# Reading a nanobody interface on an Ecp2 effector domain

## The target and its binding face

The target is an Ecp2 effector domain-containing protein from Valsaceae, a family of fungi; the chain shown may be one domain of it. The binder is a nanobody of 125 residues. Both chains are numbered sequentially from their first residue, so the nanobody numbers follow no antibody scheme.

Target sequence: MRASSALIILTGLAFSAYAASADEYTNDNCSGDPSYPHSPSWFFGDDQITIDDTTKAVKTDATLDTWGAYSEKTDDGDCAGDYLGDLDDDCHNVDTFISGKRIKCVALNVNAMGRKH

Starting nanobody: QVQLQESGGGLVQPGGSLRLSCAASGFTISTYDMGWFRQAPGKEREFVAASYPYYDVTNYADSVKGRFTISTDNAKNTVYLQMNSLNSGDTAVYYCAAKERNVWREKPGRTEVYWGQGTQVTVSS

Co-folded model of the target and the binder:
């Protein structure tokens, strides 16, 4: 069992509680080693991850931000197309998450409750 | 068109203080993540400090904690780095950085990090 994030947040080291990852797998159950691991840094890290065409599933995890799924990607590495929904901390099949649309990009979005104004 | 203009660098003696400024244009700093990075000769650019106004959070590299303070003046659209107790290890070109965060699900921002031109800080006895 992983140590609680609350333990870290209470002592003025709140920033060590931030974590995010979006790992790509060529299988549909996120088993074994990812084909492309992504762990964007808290500080000016990549917050948009384009999904490789060979990927069948993506395992998302985030403590403060929320991963969103998108139907298109650009050559510049930006998410585009339709917003398909938020991804919880789980393994997500990129072809069956939304009927008829593939997840081609995932992006960290700020939590609406944390937004100032 | 995003622009970042640093100023306030210079020569300072060990133990001295300096305040860097980064004036932003083309965007409102209160809606961006703002930070300071530095690069010494022959070394890679390293993180110094960041302000994440969306979460009302600041963070610092371990090497500068307690000595440096990042702050903002939204009215002047300017970010500052107050540097105290300077030592020779702080000699570097200091860069201001800005990154748009995704706040609207339907319109993701750009992944691009915007950089200023840098300002030289030299600490010498």
């Amino acid at each position: 069992m992983r140590a609680s994030s609350a333990l870290i947040i209470l002592t003025g080291l709140a920033f060590s509680a931030y974590a995010a990852s979006a790992d790509e797998y060529t299988n549909d159950n996120c088993s074994g080693d990812p084909s492309y691991p992504h762990s964007p840094s808290w500080f000016f890290g990549d917050d948009q991850i384009t999904i490789d065409d060979t990927t069948k599933a993506v395992k998302t995890d985030a403590t403060l931000d929320t991963w969103g799924a998108y139907s298109e990607k650009t050559d510049d590495g930006d998410c585009a197309g339709d917003y398909l929904g938020d991804l919880d901390d789980d393994c997500h099949n990129v072809d069956t998450f939304i009927s008829g649309k593939r997840i081609k990009c995932v992006a960290l979005n700020v939590n609406a409750m944390g937004r100032k104004h | 068109q995003v622009q970042l203009q640093e100023s306030g660098g210079g020569l300072v003696q060990p133990g001295g203080s300096l305040r860097l400024s980064c004036a932003a244009s083309g965007f409102t700093i209160s809606t961006y993540d703002m930070g300071w990075f530095r690069q010494a000769p022959g070394k890679e650019r390293e993180f110094v400090a960041a302000s994440y106004p969306y979460y009302d959070v600041t963070n610092y590299a371990d090497s500068v904690k307690g000595r440096f303070t990042i702050s903002t003046d939204n009215a002047k659209n300017t970010v500052y780095l107050q540097m105290n107790s300077l030592n020779s290890g702080d000699t570097a070109v200091y860069y201001c950085a800005a990154k748009e965060r995704n706040v609207w699900r339907e319109k993701p921002g750009r992944t691009e990090v915007y950089w200023g031109q840098g300002t030289q800080v030299t600490v010498s006895s």

Every structure here is a computed model of target and binder together, and every binding outcome is a prediction from such models, not a measurement.

The target's site combines three kinds of surface. Trp42, Phe43 and Phe44 form an aromatic patch. Asp47, Asp65 and Asp78 supply negative charge. Between and beyond them lie Gln48, Tyr70, Cys79 and the stretch from Ala107 to Ala112, with Phe15 and Arg115 at the margins. In the starting model, CDR2 tyrosines reach Trp42, Asp65 and Val110, while the long CDR3 runs past Phe44, Val110, Tyr70 and Asp78. Each mutant below is compared with the template, the best design so far.

## CDR3 beside Tyr70 and Asp78

p.Pro108Leu/p.Arg110Lys and their consequence for complex formation with the target: no real difference is predicted, and the template stays. Pro108 touches target Tyr70 and Cys79; Leu108 also reaches Gln48 and Ala107. Arg110, however, has a salt bridge with Asp78 that Lys110 nearly gives up in this shifted pose. The wider nonpolar contact may offset the weaker charge pairing.

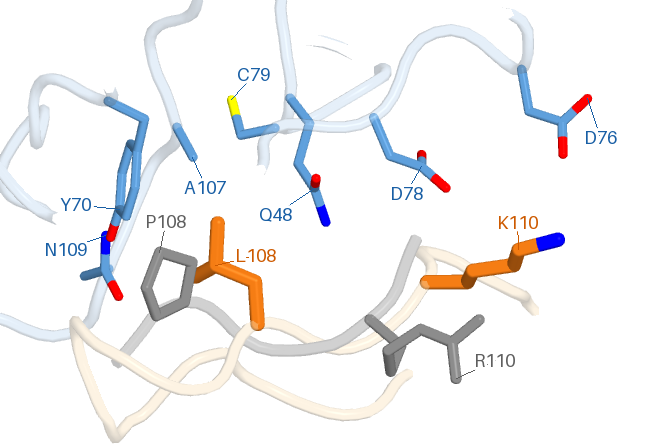
Close-up of p.Pro108Leu/p.Arg110Lys near target Gln48, Tyr70, Asp78 and Ala107, with the old side chains gray, the new ones orange and the target's residues blue. Dashes in these pictures mark polar contacts in a single prediction; a bond that most other predictions lack is treated as absent in the text.

The outcome of p.Thr31Ile/p.Arg105Pro/p.Arg110Lys for engagement of the target is a predicted improvement, and this mutant becomes the template. Residue 31, in CDR1, has no steady target contact either way. Arg105 gives up its salt bridge with Asp86 and its contact with Asn109; Pro105 still rests on Tyr83 and keeps the backbone hydrogen bond to Tyr70. Lys110 now holds the salt bridge with Asp78. A compact, nonpolar residue probably suits the side of Tyr83, but the three mutations are not separated.

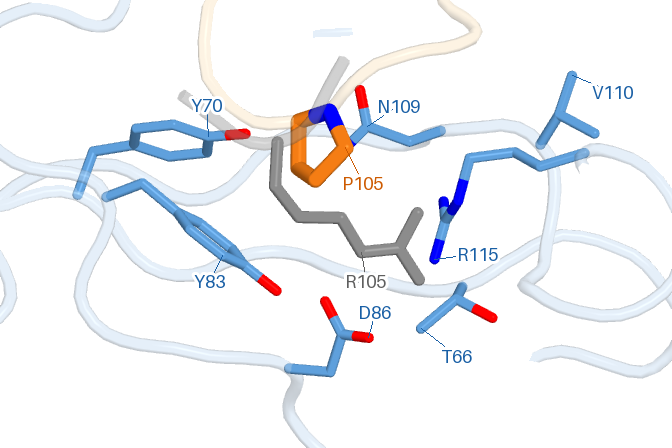
Close-up of p.Arg105Pro near target Tyr70, Tyr83, Asp86 and Arg115.

## The CDR2 tyrosines

Change: p.Tyr52Val/p.Tyr55Val. Effect on the binder's hold on the target: looser, by prediction, so the template is kept. Val52 still lies against Trp42. Tyr55 is the larger loss: its side chain hydrogen-bonds to Asp65 and to the backbone of Leu64 and Asn111, whereas Val55 touches only Leu64. Valine is smaller and has no hydroxyl, which plausibly accounts for the weaker result.

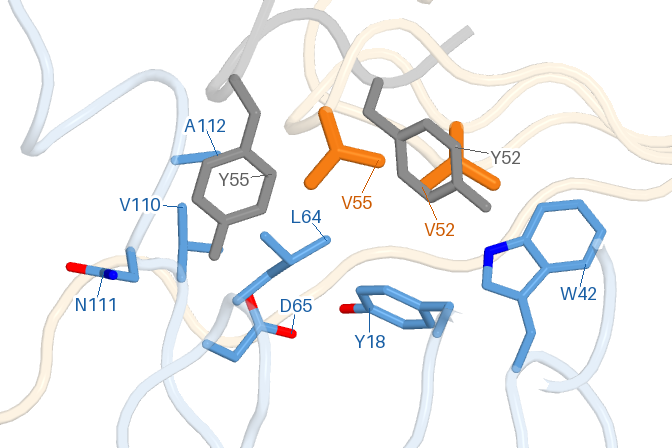
Close-up of p.Tyr52Val/p.Tyr55Val near target Trp42, Leu64, Asp65 and Asn111.

## From the aromatic patch to Cys79

For the p.Asp33Asn/p.Pro108Leu variant, we'd expect binding to be stronger than the template's, and it becomes the new template. In CDR1, Asp33 contacts and hydrogen-bonds to Trp42, while Asn33 moves to Phe43. In CDR3, Leu108 extends the contact from Tyr70 to Gln48, Cys79 and Ala107. That broader nonpolar surface may help, although the same leucine brought no gain in the first mutant, so its value seems to depend on its surroundings.

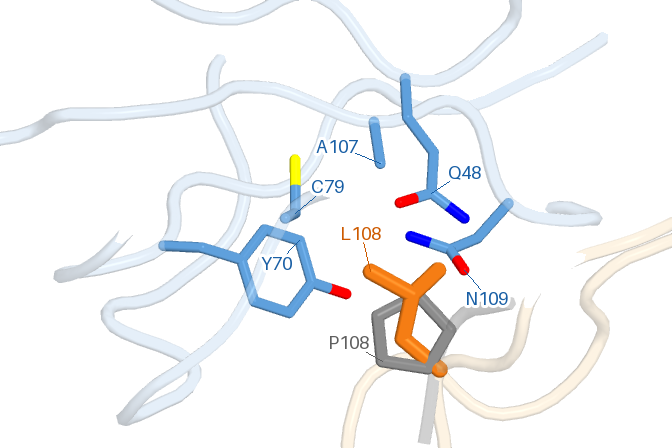
Close-up of p.Pro108Leu near target Gln48, Tyr70, Cys79 and Ala107.

According to the prediction, p.Ala97Pro/p.Leu108Pro/p.Lys110Leu makes the binder much worse at holding the target, and the template stays. Pro97 keeps the contact with Phe43. Pro108 gives up Gln48 and Ala107, and Leu110 loses the salt bridge with Asp78. An uncharged side chain cannot pair with that aspartate, a likely part of the loss, though the three mutations come together.

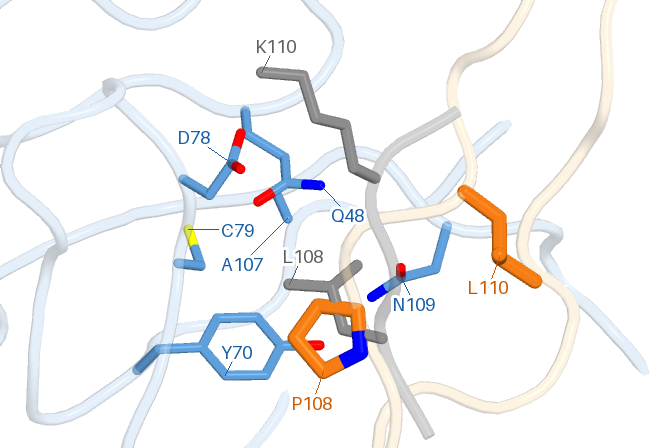
Close-up of p.Leu108Pro/p.Lys110Leu near target Gln48, Tyr70, Asp78 and Ala107.

## CDR3 along Val110 and Gln48

p.Val103Ile/p.Gly109Arg and their consequence for complex formation with the target: a predicted gain, carried forward as the template. Ile103 stays against Val110 and keeps its backbone hydrogen bond to Arg115, though it no longer rests on that arginine. Arg109 keeps the backbone hydrogen bond to Gln48, and its new side chain shows no contact of its own. Isoleucine's extra nonpolar bulk may suit Val110, but the contacts do not clearly explain the gain.

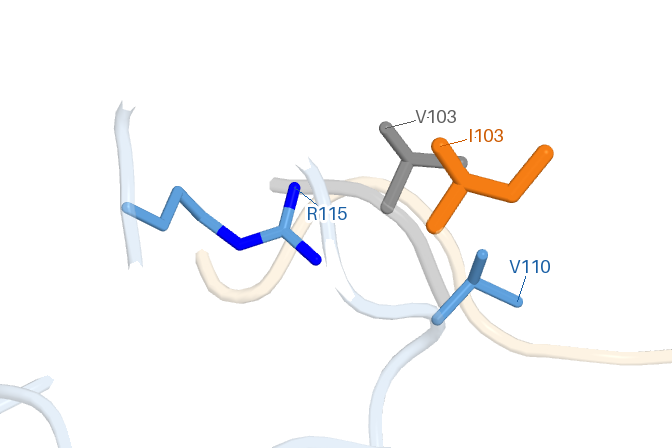
Close-up of p.Val103Ile near target Val110 and Arg115.

The outcome of p.Met34Gln/p.Asn102Thr for engagement of the target is a large predicted loss, and the template stays. Neither mutated position changes its own contacts: residue 34 only grazes Phe43, and residue 102 keeps its backbone pairing with Val110. The damage appears nearby, where Asn33 loses Trp42 and Phe43 and Tyr55 leaves Val110. The contacts do not show which mutation is responsible.

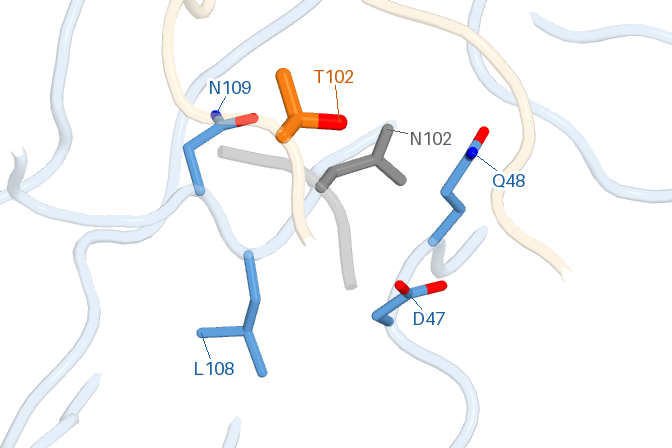
Close-up of p.Asn102Thr near target Asp47, Gln48, Leu108 and Asn109.

Change: p.Thr58Ile/p.Pro105Ser. Effect on the binder's hold on the target: far looser, by prediction; the template remains. Residue 58, in CDR2, has no steady target contact before or after. Ser105 keeps the backbone hydrogen bond to Tyr70 and the contact with Tyr83, and its side chain adds a hydrogen bond to Arg115. With so little lost, the contacts leave the size of the drop unexplained.

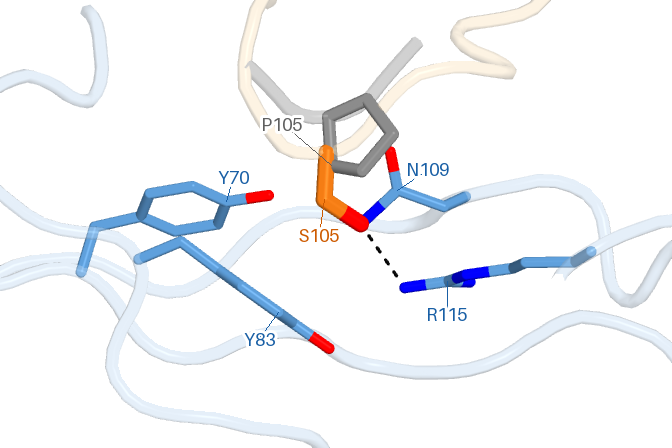
Close-up of p.Pro105Ser near target Tyr70, Tyr83, Asn109 and Arg115.

## Around Phe43 and Asp47

For the p.Gly35Ser/p.Asn59Ser/p.Lys99Ile variant, we'd expect binding to be far weaker than the template's, which stays in place. The model finds no reliable placement for this mutant, so its new contacts cannot be read. In the template, Gly35 lies close to Phe43, Asn59 rests on Phe15, and Lys99 joins Phe43 to a salt bridge with Asp47. Isoleucine has no charge to offer Asp47, one probable cost among three mutations.

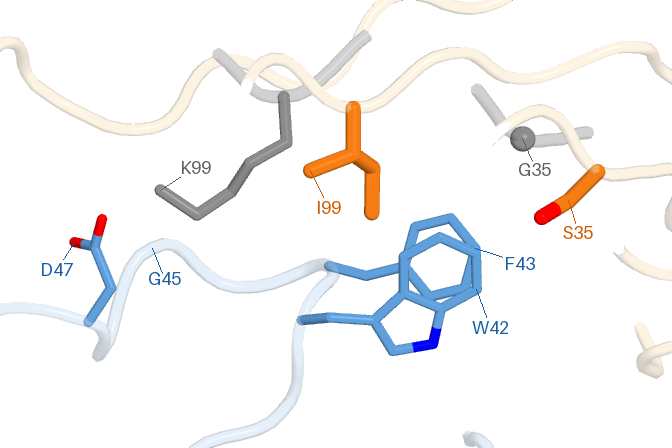
Close-up of p.Gly35Ser/p.Lys99Ile near target Trp42, Phe43 and Asp47.

## CDR2 at Asp65 and Asn111

According to the prediction, p.Tyr55Arg/p.Arg109Gln makes the binder much worse at holding the target, so the template stays. Gln109 preserves the backbone hydrogen bond to Gln48. Arg55 keeps only a contact with Asn111, losing Leu64, Val110 and the hydrogen bond to Asp65. Its positive charge does not replace the tyrosine's aromatic surface here, which probably contributes to the loss.

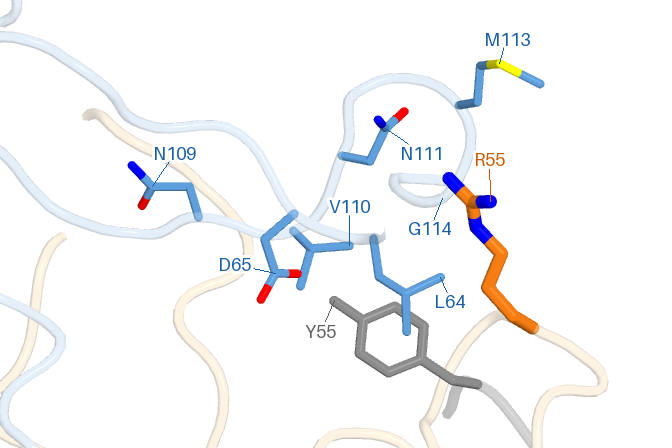
Close-up of p.Tyr55Arg near target Leu64, Asp65, Val110 and Asn111.

## The CDR1 glycine and its CDR3 neighbors

p.Gly35Trp/p.Ile103Leu/p.Arg109Pro and their consequence for complex formation with the target: a large predicted loss, with the template unchanged. No dependable pose emerges. What is at stake is the closeness of Gly35 to Phe43, the contact of Ile103 with Val110, and the backbone hydrogen bonds at 103 and 109. Tryptophan is far bulkier than glycine and may not fit beside Phe43, but the other two mutations could also matter.

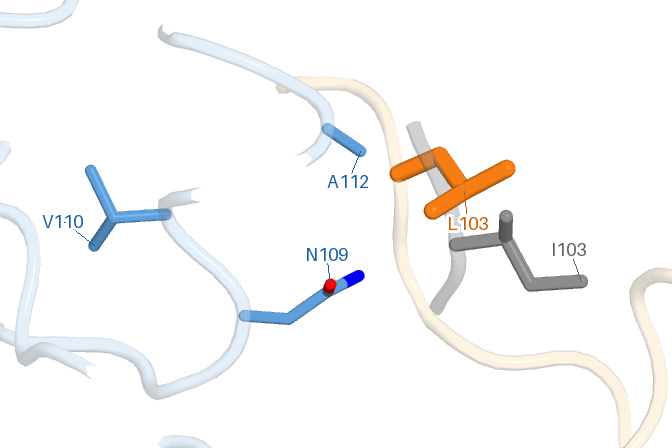
Close-up of p.Ile103Leu near target Asn109, Val110 and Ala112.

The outcome of p.Gly35Lys/p.Ala98Phe for engagement of the target is again a large predicted loss, and the template is retained. Gly35 and Ala98 both sit lightly against Phe43, and the model cannot place their replacements with confidence. Both new side chains are much larger, so crowding is a reasonable suspicion.

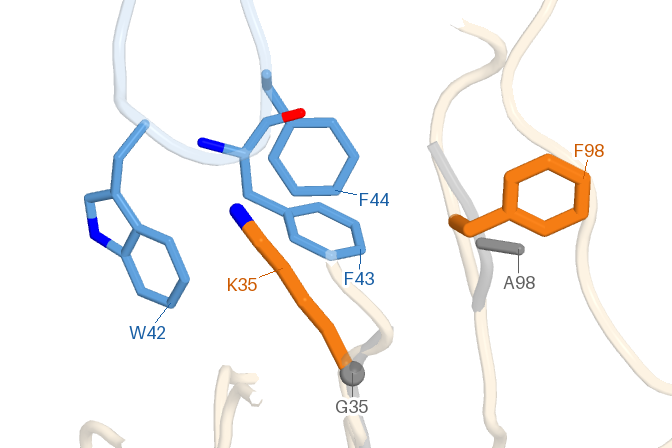
Close-up of p.Gly35Lys/p.Ala98Phe laid onto the template's pose, near target Trp42, Phe43 and Phe44.

Change: p.Gly35Leu/p.Ala98Asn/p.Arg101Val. Effect on the binder's hold on the target: much looser, by prediction; the template holds. Once more the mutant has no trustworthy pose. Arg101 normally pairs with Asp65 and lies along Val110. Valine could still meet Val110 but cannot form the salt bridge, a plausible share of the loss alongside the changes at 35 and 98.

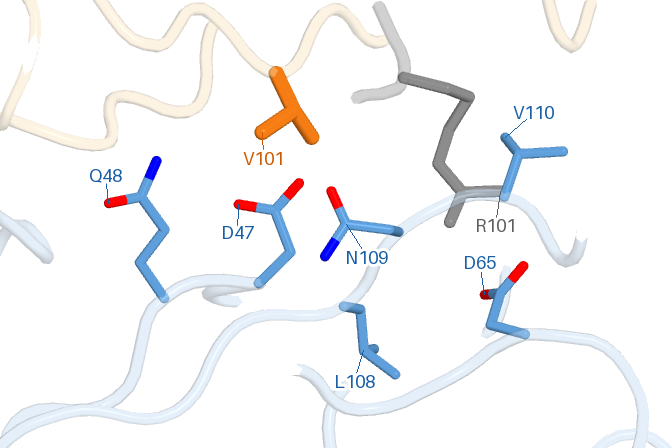
Close-up of p.Arg101Val laid onto the template's pose, near target Asp65, Asn109 and Val110.

## CDR3 between Val110 and Arg115

For the p.Ile103Thr/p.Pro105Arg variant, we'd expect binding to be weaker than the template's, which is kept. Thr103 still touches Val110 and adds Met113, but loses the backbone hydrogen bond to Arg115. Arg105 gains a salt bridge with Asp86 and contact with Asn109, yet its charge also lies near that of Arg115. This repulsion may offset part of what the salt bridge brings.

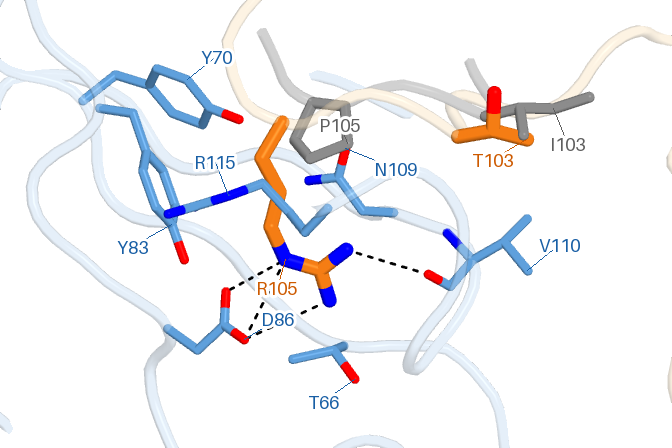
Close-up of p.Ile103Thr/p.Pro105Arg near target Tyr83, Asp86, Val110 and Arg115.

According to the prediction, p.Ile103Thr/p.Pro105Arg/p.Thr111Ser makes the binder much worse at holding the target, and the template stands. The previous mutant differs only by lacking p.Thr111Ser, so the comparison points to a further cost from the serine in this setting. Thr111 hydrogen-bonds to Asp47; Ser111 hardly meets it. Serine keeps the hydroxyl but lacks threonine's methyl group, so the smaller side chain may sit less securely.

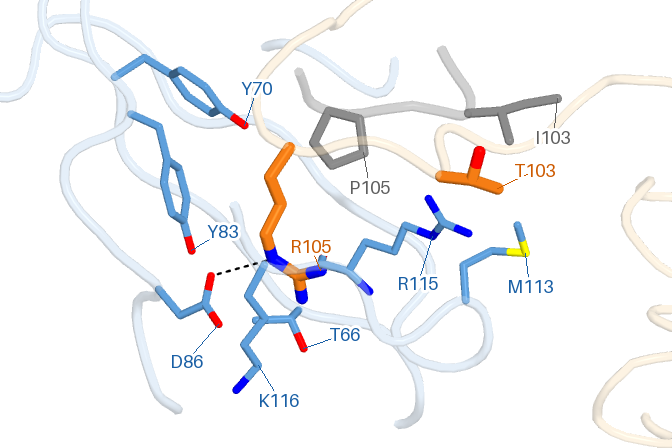
Close-up of p.Ile103Thr/p.Pro105Arg near target Tyr83, Asp86 and Arg115.

## The assembled interface

The overall best is the template set by p.Val103Ile/p.Gly109Arg, which also carries p.Thr31Ile, p.Asp33Asn, p.Arg105Pro, p.Pro108Leu and p.Arg110Lys. It is predicted to bind far better than the starting nanobody, through a confidently modeled interface.

Best design: QVQLQESGGGLVQPGGSLRLSCAASGFTISIYNMGWFRQAPGKEREFVAASYPYYDVTNYADSVKGRFTISTDNAKNTVYLQMNSLNSGDTAVYYCAAKERNIWPEKLRKTEVYWGQGTQVTVSS

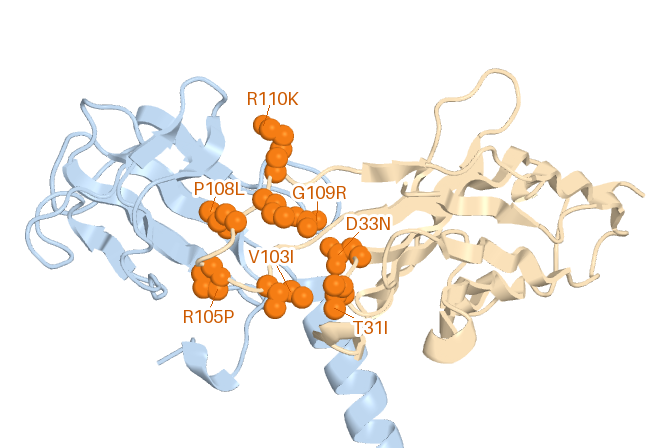
The whole complex, with the target pale blue, the binder pale orange and the side chains that differ from the start shown as orange spheres.

## What this target wants from a binder

The predictions favor charge matched to the target's acids: Lys99 for Asp47, Arg101 for Asp65, and Lys110 or Arg110 for Asp78. Every mutant that replaces one of these with a nonpolar residue is predicted to be far worse, though always with other mutations present.

They also favor a tyrosine at 55, where valine and arginine both lose contacts around Asp65, and a nonpolar side chain at 103 beside Val110. Isoleucine belongs to the best design there, while threonine appears only in weaker mutants. At 105, compact proline is favored over arginine or serine, and at 108 leucine covers more of the Tyr70 and Cys79 surface than proline, with a benefit that varies by context. Thr111 seems worth keeping for Asp47.

Near Phe43, small residues look safest. Serine, tryptophan, lysine and leucine at position 35 all come with a large predicted loss and no reliable pose, but never alone, so Gly35 is a strong suspicion rather than a proven requirement. The side chain at 109 is less clear: arginine arrives with a gain, yet the visible contact there comes from the backbone.